# Tuning a helical minibinder against DNA primase

The target was DNA primase from Ruminococcus, possibly a single domain of it. The binding site centred on a set of strands and loops with exposed aromatic side chains, bordered by polar and charged ones.

Target sequence: MSNIFQDIKDRIDLKDLVRYYGLNVDRGGFACCPFHNERNPSFKVYEDHYHCFGCGAHGDHTDFVEKLYGVSNIEAAKKISHDFGLGLCDGEIAIPAKRKKLRPPKDEGFELWVKESVPLLIEYKKLLQYWGKIYDPRSPIDKVDERYIESVHNRGYAEYFLDQLLYGTENEKRAMYETDRDYPLTVKIRLDSLDTVCRNACKSKAI

Starting 74-residue minibinder: YRSVSWYRQMLNRLIRMLEAGEVSEEEMRDIESVLDWFEEEVTEEMRRRGASRALRELMRMIARARRMLEELRA

Here is the predicted structure of the unmutated complex.
């Protein structure tokens, strides 16, 4: 006698199951993933399993419902049997699982953060490069300008941060957001603290 | 339906998975199935609109991914 999990797989096409639970699956088997926040349809549904190429989520019929509703695998199987009229748990199971909101909200804060951070880092990078060139000490006895010191201490990280924002994967950009979200704000504060002539000095010099 | 940009992004993700080299037999079958579908779609679009530079690039990416997949199975 088959167990309930195998019976579900044998009797229900996974595409039909995910559509029943609200996914819009196209001709190629692609949908927007319900488990991570991306608008690009990277969730691929096969006959008996799924794989999200965006977040790596994978599994079968009961794994999908388990994750979607936040219930145990056996409770997911019972829900599928009930919802599709399979009769695999008659009379003993009438516990409806309330749908959990498993798809995270669209991360508009992250997208806006990236969009706003890029121009700040470009401006700061250019200014630090200019200060490193103009205020480079000419001899060991020259007093070192604070702008040269700032250039030396910060140029590498500013360039690294900007490179990640321009050319990084979504995961790499998100890592910067999680570990140093405030850095672009500190750059903005620093740039705003400079008078207009100082802030624009790198724009007026041909090199 | 789908844009050149979407196919390019998905193909880049598949190629990165194959480059990592830790792809199970199931994952290889999944990738092959996706490549078959992409090739069918891109070929049909080339038939309808001609073989633009962008569409030819997608076909080269598909061919590259198939070669990588074949090497992993050897």
């Amino acid at each position: 006698m088959s167990n309930i999990f195998q019976d579900i797989k044998d009797r229900i096409d996974l595409k039909d199951l995910v559509r029943y639970y609200g996914l819009n699956v196209d001709r190629g088997g692609f949908a927007c993933c319900p488990f991570h926040n991306e608008r690009n349809p990277s969730f691929k549904v096969y006959e008996d399993h799924y794989h999200c190429f965006g977040c790596g989520a994978h599994g079968d019929h009961t794994d999908f419902v388990e994750k979607l509703y936040g219930v145990s695998n056996i409770e997911a199987a019972k829900k599928i049997s009930h919802d599709f009229g399979l009769g695999l748990c008659d009379g003993e199971i009438a516990i409806p699982a309330k749908r959990k909101k498993l798809r995270p909200p669209k991360d508009e804060g992250f997208e806006l953060w990236v969009k706003e951070s890029v121009p700040l880092l470009i401006e700061y990078k250019k200014l630090l490069q200019y200060w490193g060139k103009i205020y480079d000490p000419r001899s060991p006895i020259d007093k070192v300008d604070e702008r040269y010191i700032e250039s030396v201490h910060n140029r590498g990280y500013a360039e690294y941060f900007l490179d990640q924002l321009l050319y990084g994967t979504e995961n790499e950009k998100r890592a910067m957001y999680e570990t140093d979200r405030d850095y672009p704000l500190t750059v903005k504060i620093r740039l705003d603290s400079l008078d207009t002539v100082c802030r624009n000095a790198c724009k007026s010099k041909a090199i | 339906y789908r844009s050149v940009s979407w196919y390019r992004q998905m193909l880049n993700r598949l190629i990165r998975m194959l480059e990592a080299g830790e792809v199970s037999e199931e994952e290889m079958r999944d990738i092959e199935s996706v490549l078959d579908w992409f090739e069918e779609e891109v070929t049909e679009e080339m038939r309808r609109r001609g073989a633009s530079r962008a569409l030819r690039e997608l076909m080269r990416m598909i061919a590259r991914a198939r070669r990588m997949l074949e090497e992993l199975r050897a």

At the start, the binder's first two helices covered target Phe30 with Trp6, Val34 and Phe38, and target Phe53 with Met10, Leu14, Met17 and Val34. All structures and binding outcomes here were computed, not measured.

## Step 1: E26Q

Binder Glu26, in helix 2, only grazed target His49. For this binder, E26Q was predicted to help binding, and it joined the running best. Gln26 rested against His49, while target Phe53 gained a contact with binder Arg13 and lost one with Val34. A neutral amide may have settled more easily beside the histidine ring.

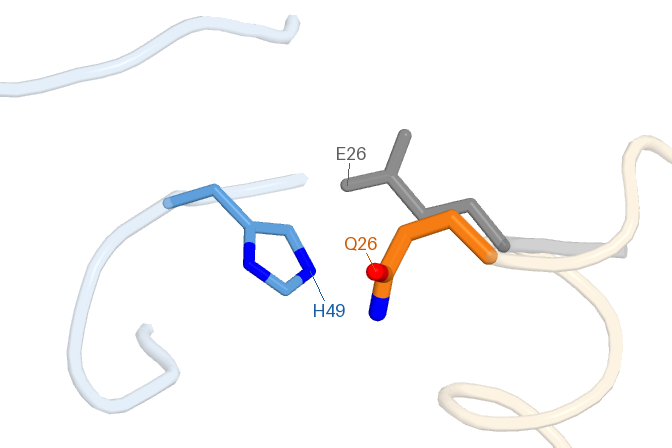
E26Q beside target His49, with the old side chain in gray, the new one in orange and the target in blue. Here and below, any dashes link polar atoms that lie close in one sampled model; the text counts only contacts that most of the models share.

## Step 2: M10R

Binder Met10, in helix 1, lay against target Ser42. The predicted effect of M10R was much weaker binding. The variant could not be placed reliably, perhaps because it pushed a charge into a largely nonpolar region.

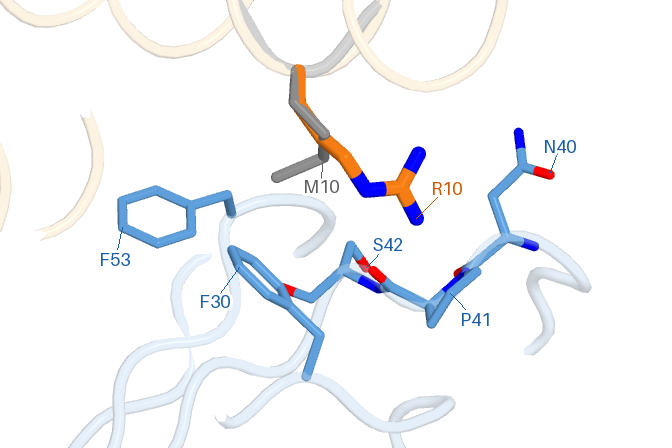
M10R overlaid on the earlier pose, near target Phe30, Ser42 and Phe53.

## Step 3: D30I+F38E

In binder helix 2, Asp30 hydrogen-bonded with target Tyr46 and His49, and Phe38 leaned on target Phe30. With D30I+F38E, the binder was expected to bind far less tightly. No dependable complex emerged, and either the polar or the aromatic loss could have been responsible.

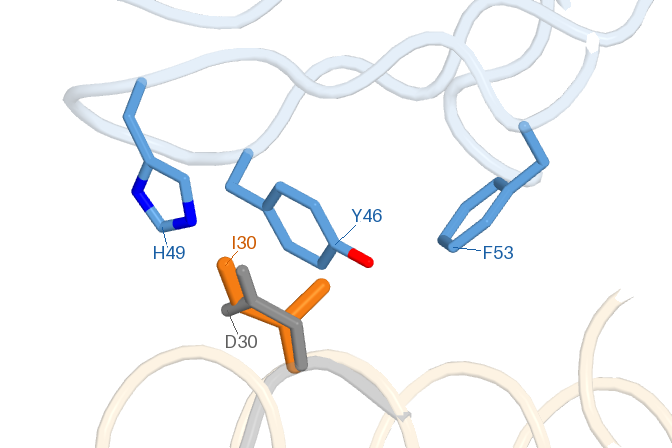
D30I overlaid on the earlier pose, near target Tyr46, His49 and Phe53.

## Step 4: M17F

Binder Met17, in helix 1, sat against target Phe53. M17F was predicted to hinder binding severely, and the binder's position became uncertain. A rigid ring probably could not fit where flexible methionine had.

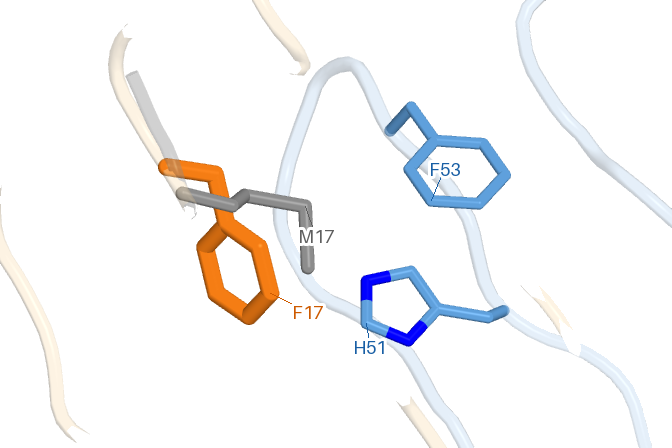
M17F overlaid on the earlier pose, near target His51 and Phe53.

## Step 5: M10A

This mutation trimmed binder Met10, the neighbour of target Ser42, to a methyl group. The predicted effect was far weaker binding, with no trustworthy pose. Together with M10R, this suggested that the position needed both reach and nonpolar character.

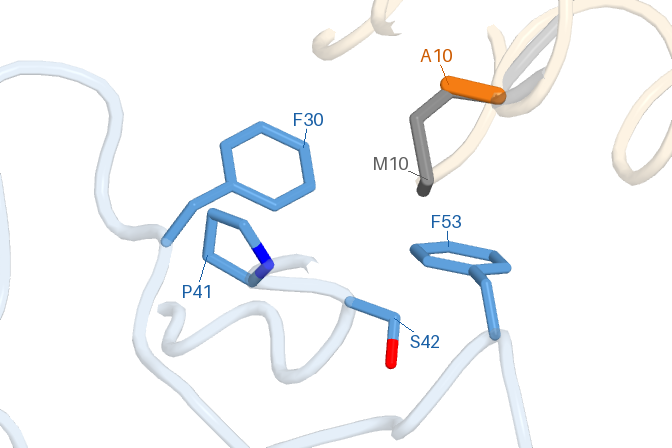
M10A overlaid on the earlier pose, near target Phe30, Ser42 and Phe53.

## Step 6: Q9W

Binder Gln9, in helix 1, hydrogen-bonded to target Asn40. With Q9W, the binder was expected to bind more tightly, making E26Q+Q9W the running best.

Trp9 spread across target Glu38, Asn40, Ser42 and Tyr167. Binder Gln26 traded packing for a hydrogen bond with target His49, and target His51 gained packing from binder Glu27 and a hydrogen bond from Asp30. The broad indole surface plausibly helped outweigh binder Arg13's lost contacts with target Glu38 and Phe53.

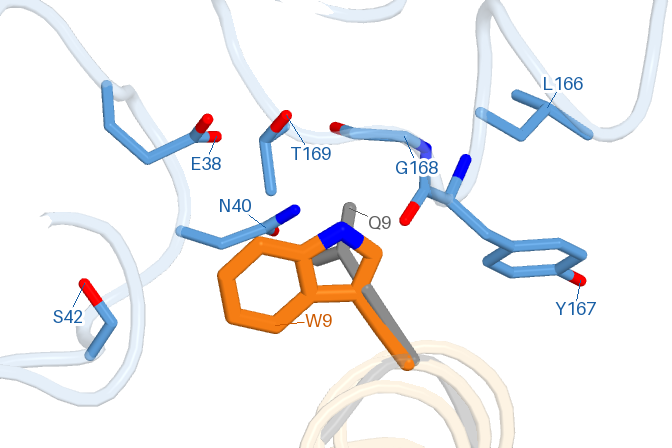
Q9W in the new pose, near target Glu38, Asn40, Ser42 and Tyr167.

## Step 7: M17V

Valine replaced binder Met17, which rested on target Phe53. For this binder, M17V was predicted to hinder binding greatly. Val17 hardly reached the ring, so it was probably too short, and a new contact between binder Ile31 and target Phe53 did not compensate.

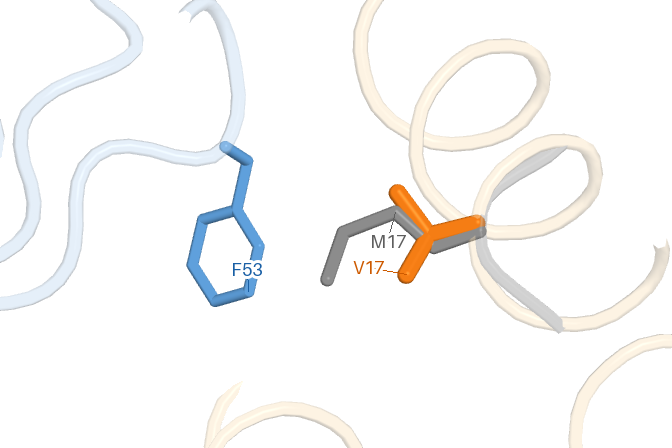
M17V in the new pose, beside target Phe53.

## Step 8: M17F+W37N

Binder Met17 touched target Phe53, while Trp37 in helix 2 covered target Arg27 and Gly28. The expected effect of M17F+W37N was much weaker binding. No convincing pose was found. M17F had already done this alone, so the part played by W37N stayed unknown.

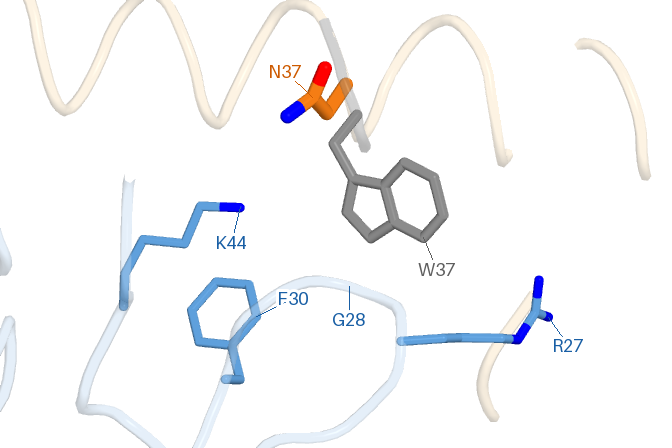
W37N near target Arg27, Gly28, Phe30 and Lys44.

## Step 9: W9I+R16K

In binder helix 1, Trp9 spanned from target Asn40 to Tyr167, and Arg16 formed a salt bridge with target Glu172. With W9I+R16K, the binder was expected to bind less tightly. Ile9 met target Asp163 and Tyr167 but left the Asn40 loop, and Lys16 found no lasting partner. Either loss could have mattered.

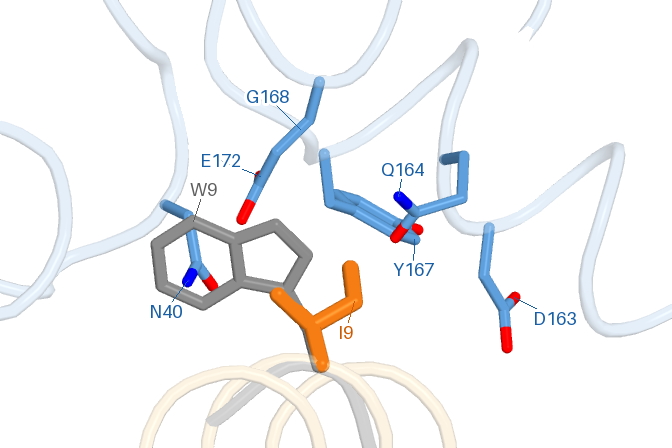
W9I in the new pose, near target Asn40, Asp163 and Tyr167.

## Step 10: D30N

Binder Asp30 made a backbone hydrogen bond with target Tyr46 and also bonded to His49 and His51. D30N was predicted to hinder binding. Asn30 kept those bonds and lost only the packing against His49, hinting that the negative charge itself was useful beside the histidines.

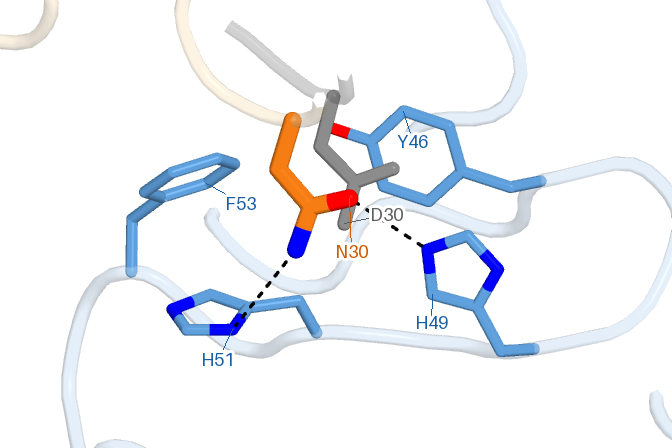
D30N near target Tyr46, His49 and His51.

## Step 11: D30I

Here isoleucine replaced binder Asp30 amid target Tyr46, His49 and His51. The computed effect was far weaker binding, without a reliable pose. Isoleucine's side chain cannot hydrogen-bond, which may explain why it fared worse than asparagine.

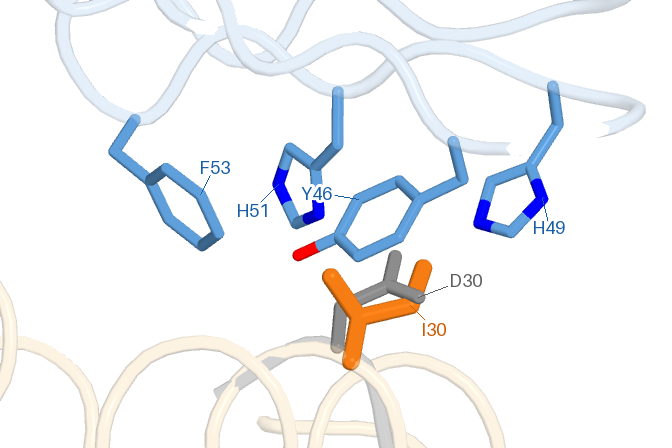
D30I overlaid on the earlier pose, near target Tyr46, His49 and His51.

## Step 12: R8L

Binder Arg8, in helix 1, just brushed target Tyr167. With R8L, the binder was expected to bind less tightly. Leu8 made no consistent contact and the binder shifted, though so faint an original contact did not readily explain the result.

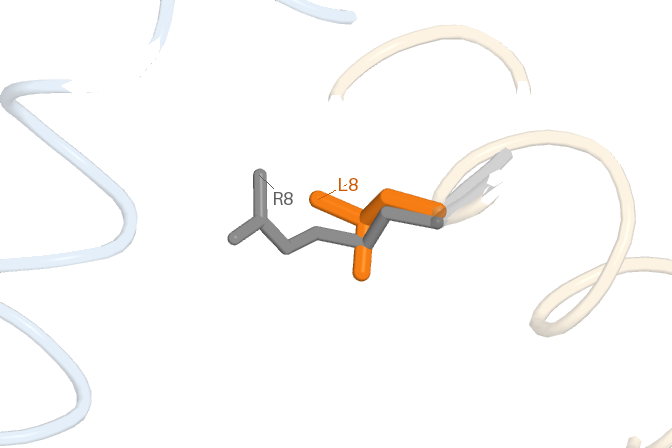
R8L in the new pose, with no target residue close enough to draw.

## Step 13: F38G

Binder Phe38 lay against target Phe30. For this binder, F38G was predicted to hinder binding badly. Gly38 offered no replacement contact, the binder moved, and its Arg2 came away from target Pro41. Losing the ring was a likely cause, and glycine may also have loosened the helix.

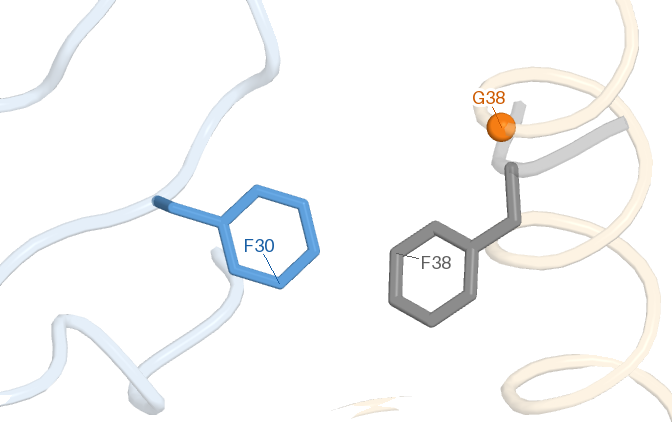
F38G beside target Phe30.

## Step 14: E27R

Binder Glu27, in helix 2, rested against target His51. The predicted effect of E27R was much weaker binding. Yet the arginine kept that packing and added hydrogen bonds to His51 and the backbone of target Gly56. The contacts did not explain the drop, although the charge reversal may have contributed.

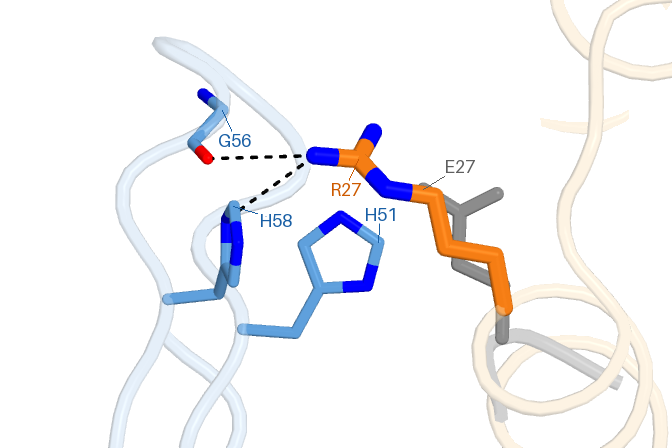
E27R near target His51, Gly56 and His58.

## Step 15: M17I+W37Y

Binder Met17 contacted target Phe53, and binder Trp37 lay over target Arg27 and Gly28. With M17I+W37Y, the binder was expected to bind more tightly, and both mutations entered the running best.

Ile17 stayed on target Phe53, joined by binder Ile31, while Tyr37 kept target Gly28 and exchanged Arg27 for Phe30. Isoleucine may have supplied the reach valine lacked without phenylalanine's bulk, but neither mutation was tried alone, so neither could take the credit.

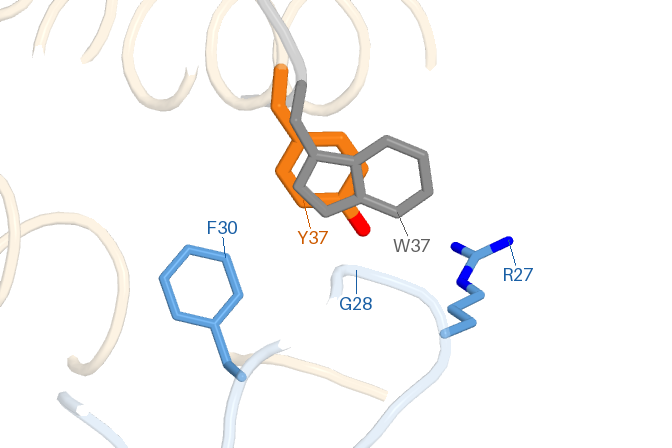
W37Y near target Arg27, Gly28 and Phe30.

## Step 16: W9V+N12L

Binder Trp9 covered target Glu38, Asn40, Ser42 and Tyr167 and hydrogen-bonded to the Leu166 backbone. One turn along, binder Asn12 skimmed Tyr167. W9V+N12L was predicted to hinder binding. Val9 scarcely reached Tyr167 and Leu12 had no stable partner. The binder shifted, and its Arg16 lost target Gln164 and Glu172. Removing the indole was a plausible cause, though N12L could have contributed.

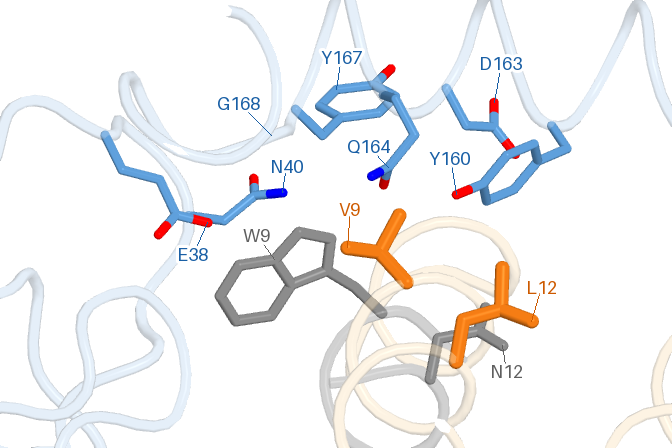
W9V+N12L near target Glu38, Asn40, Gln164 and Tyr167.

## Step 17: W9F

Phenylalanine replaced binder Trp9, which bridged the target's Asn40 loop and Tyr167. The expected effect was binding neither appreciably stronger nor weaker, so the running best kept tryptophan. Phe9 still touched target Asn40 and Tyr167, while binder Arg13 gained a salt bridge with target Glu38 and hydrogen bonds to the Tyr167 and Gly168 backbones. These perhaps offset the smaller ring and the lost bond to target Leu166.

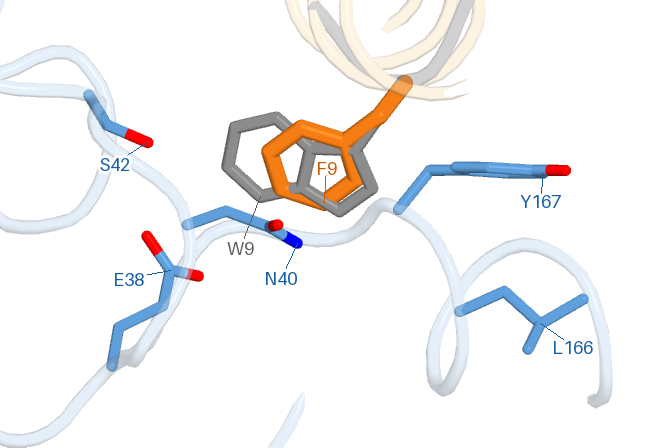
W9F in the new pose, near target Asn40, Leu166 and Tyr167.

## What this target wants from a binder

The best design overall carried E26Q+Q9W+M17I+W37Y. It had a confidently modelled interface and was predicted to bind far better than the start.

Final sequence: YRSVSWYRWMLNRLIRILEAGEVSEQEMRDIESVLDYFEEEVTEEMRRRGASRALRELMRMIARARRMLEELRA

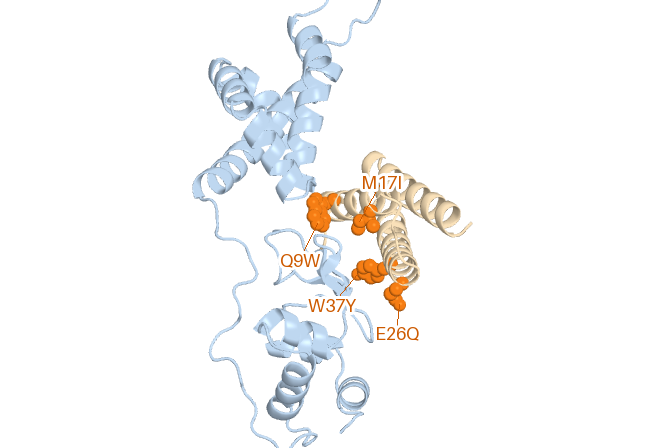
The final complex, with the target in pale blue, the binder in pale orange and the mutated side chains as orange spheres.

The predictions favored close nonpolar packing over two target rings. Binder Trp6, Val34, Tyr37 and Phe38 covered Phe30, while binder Met10, Leu14, Ile17, Ile31 and Val34 surrounded Phe53. Fit appeared to matter as much as hydrophobicity, since position 17 accepted methionine or isoleucine but neither valine nor phenylalanine.

Around that core, they favored an aromatic ring at binder position 9 to span target Asn40 and Tyr167. Facing target His49 and His51, they preferred glutamine at binder position 26, glutamate at 27 and aspartate at 30. Binder Arg8 also seemed worth keeping, as did Arg16 on weaker evidence.

The largest predicted penalties from single mutations, and so the changes to avoid, came from shortening or charging binder Met10, misfitting position 17, reversing the charge at 27, making position 30 hydrophobic and removing the ring at 38.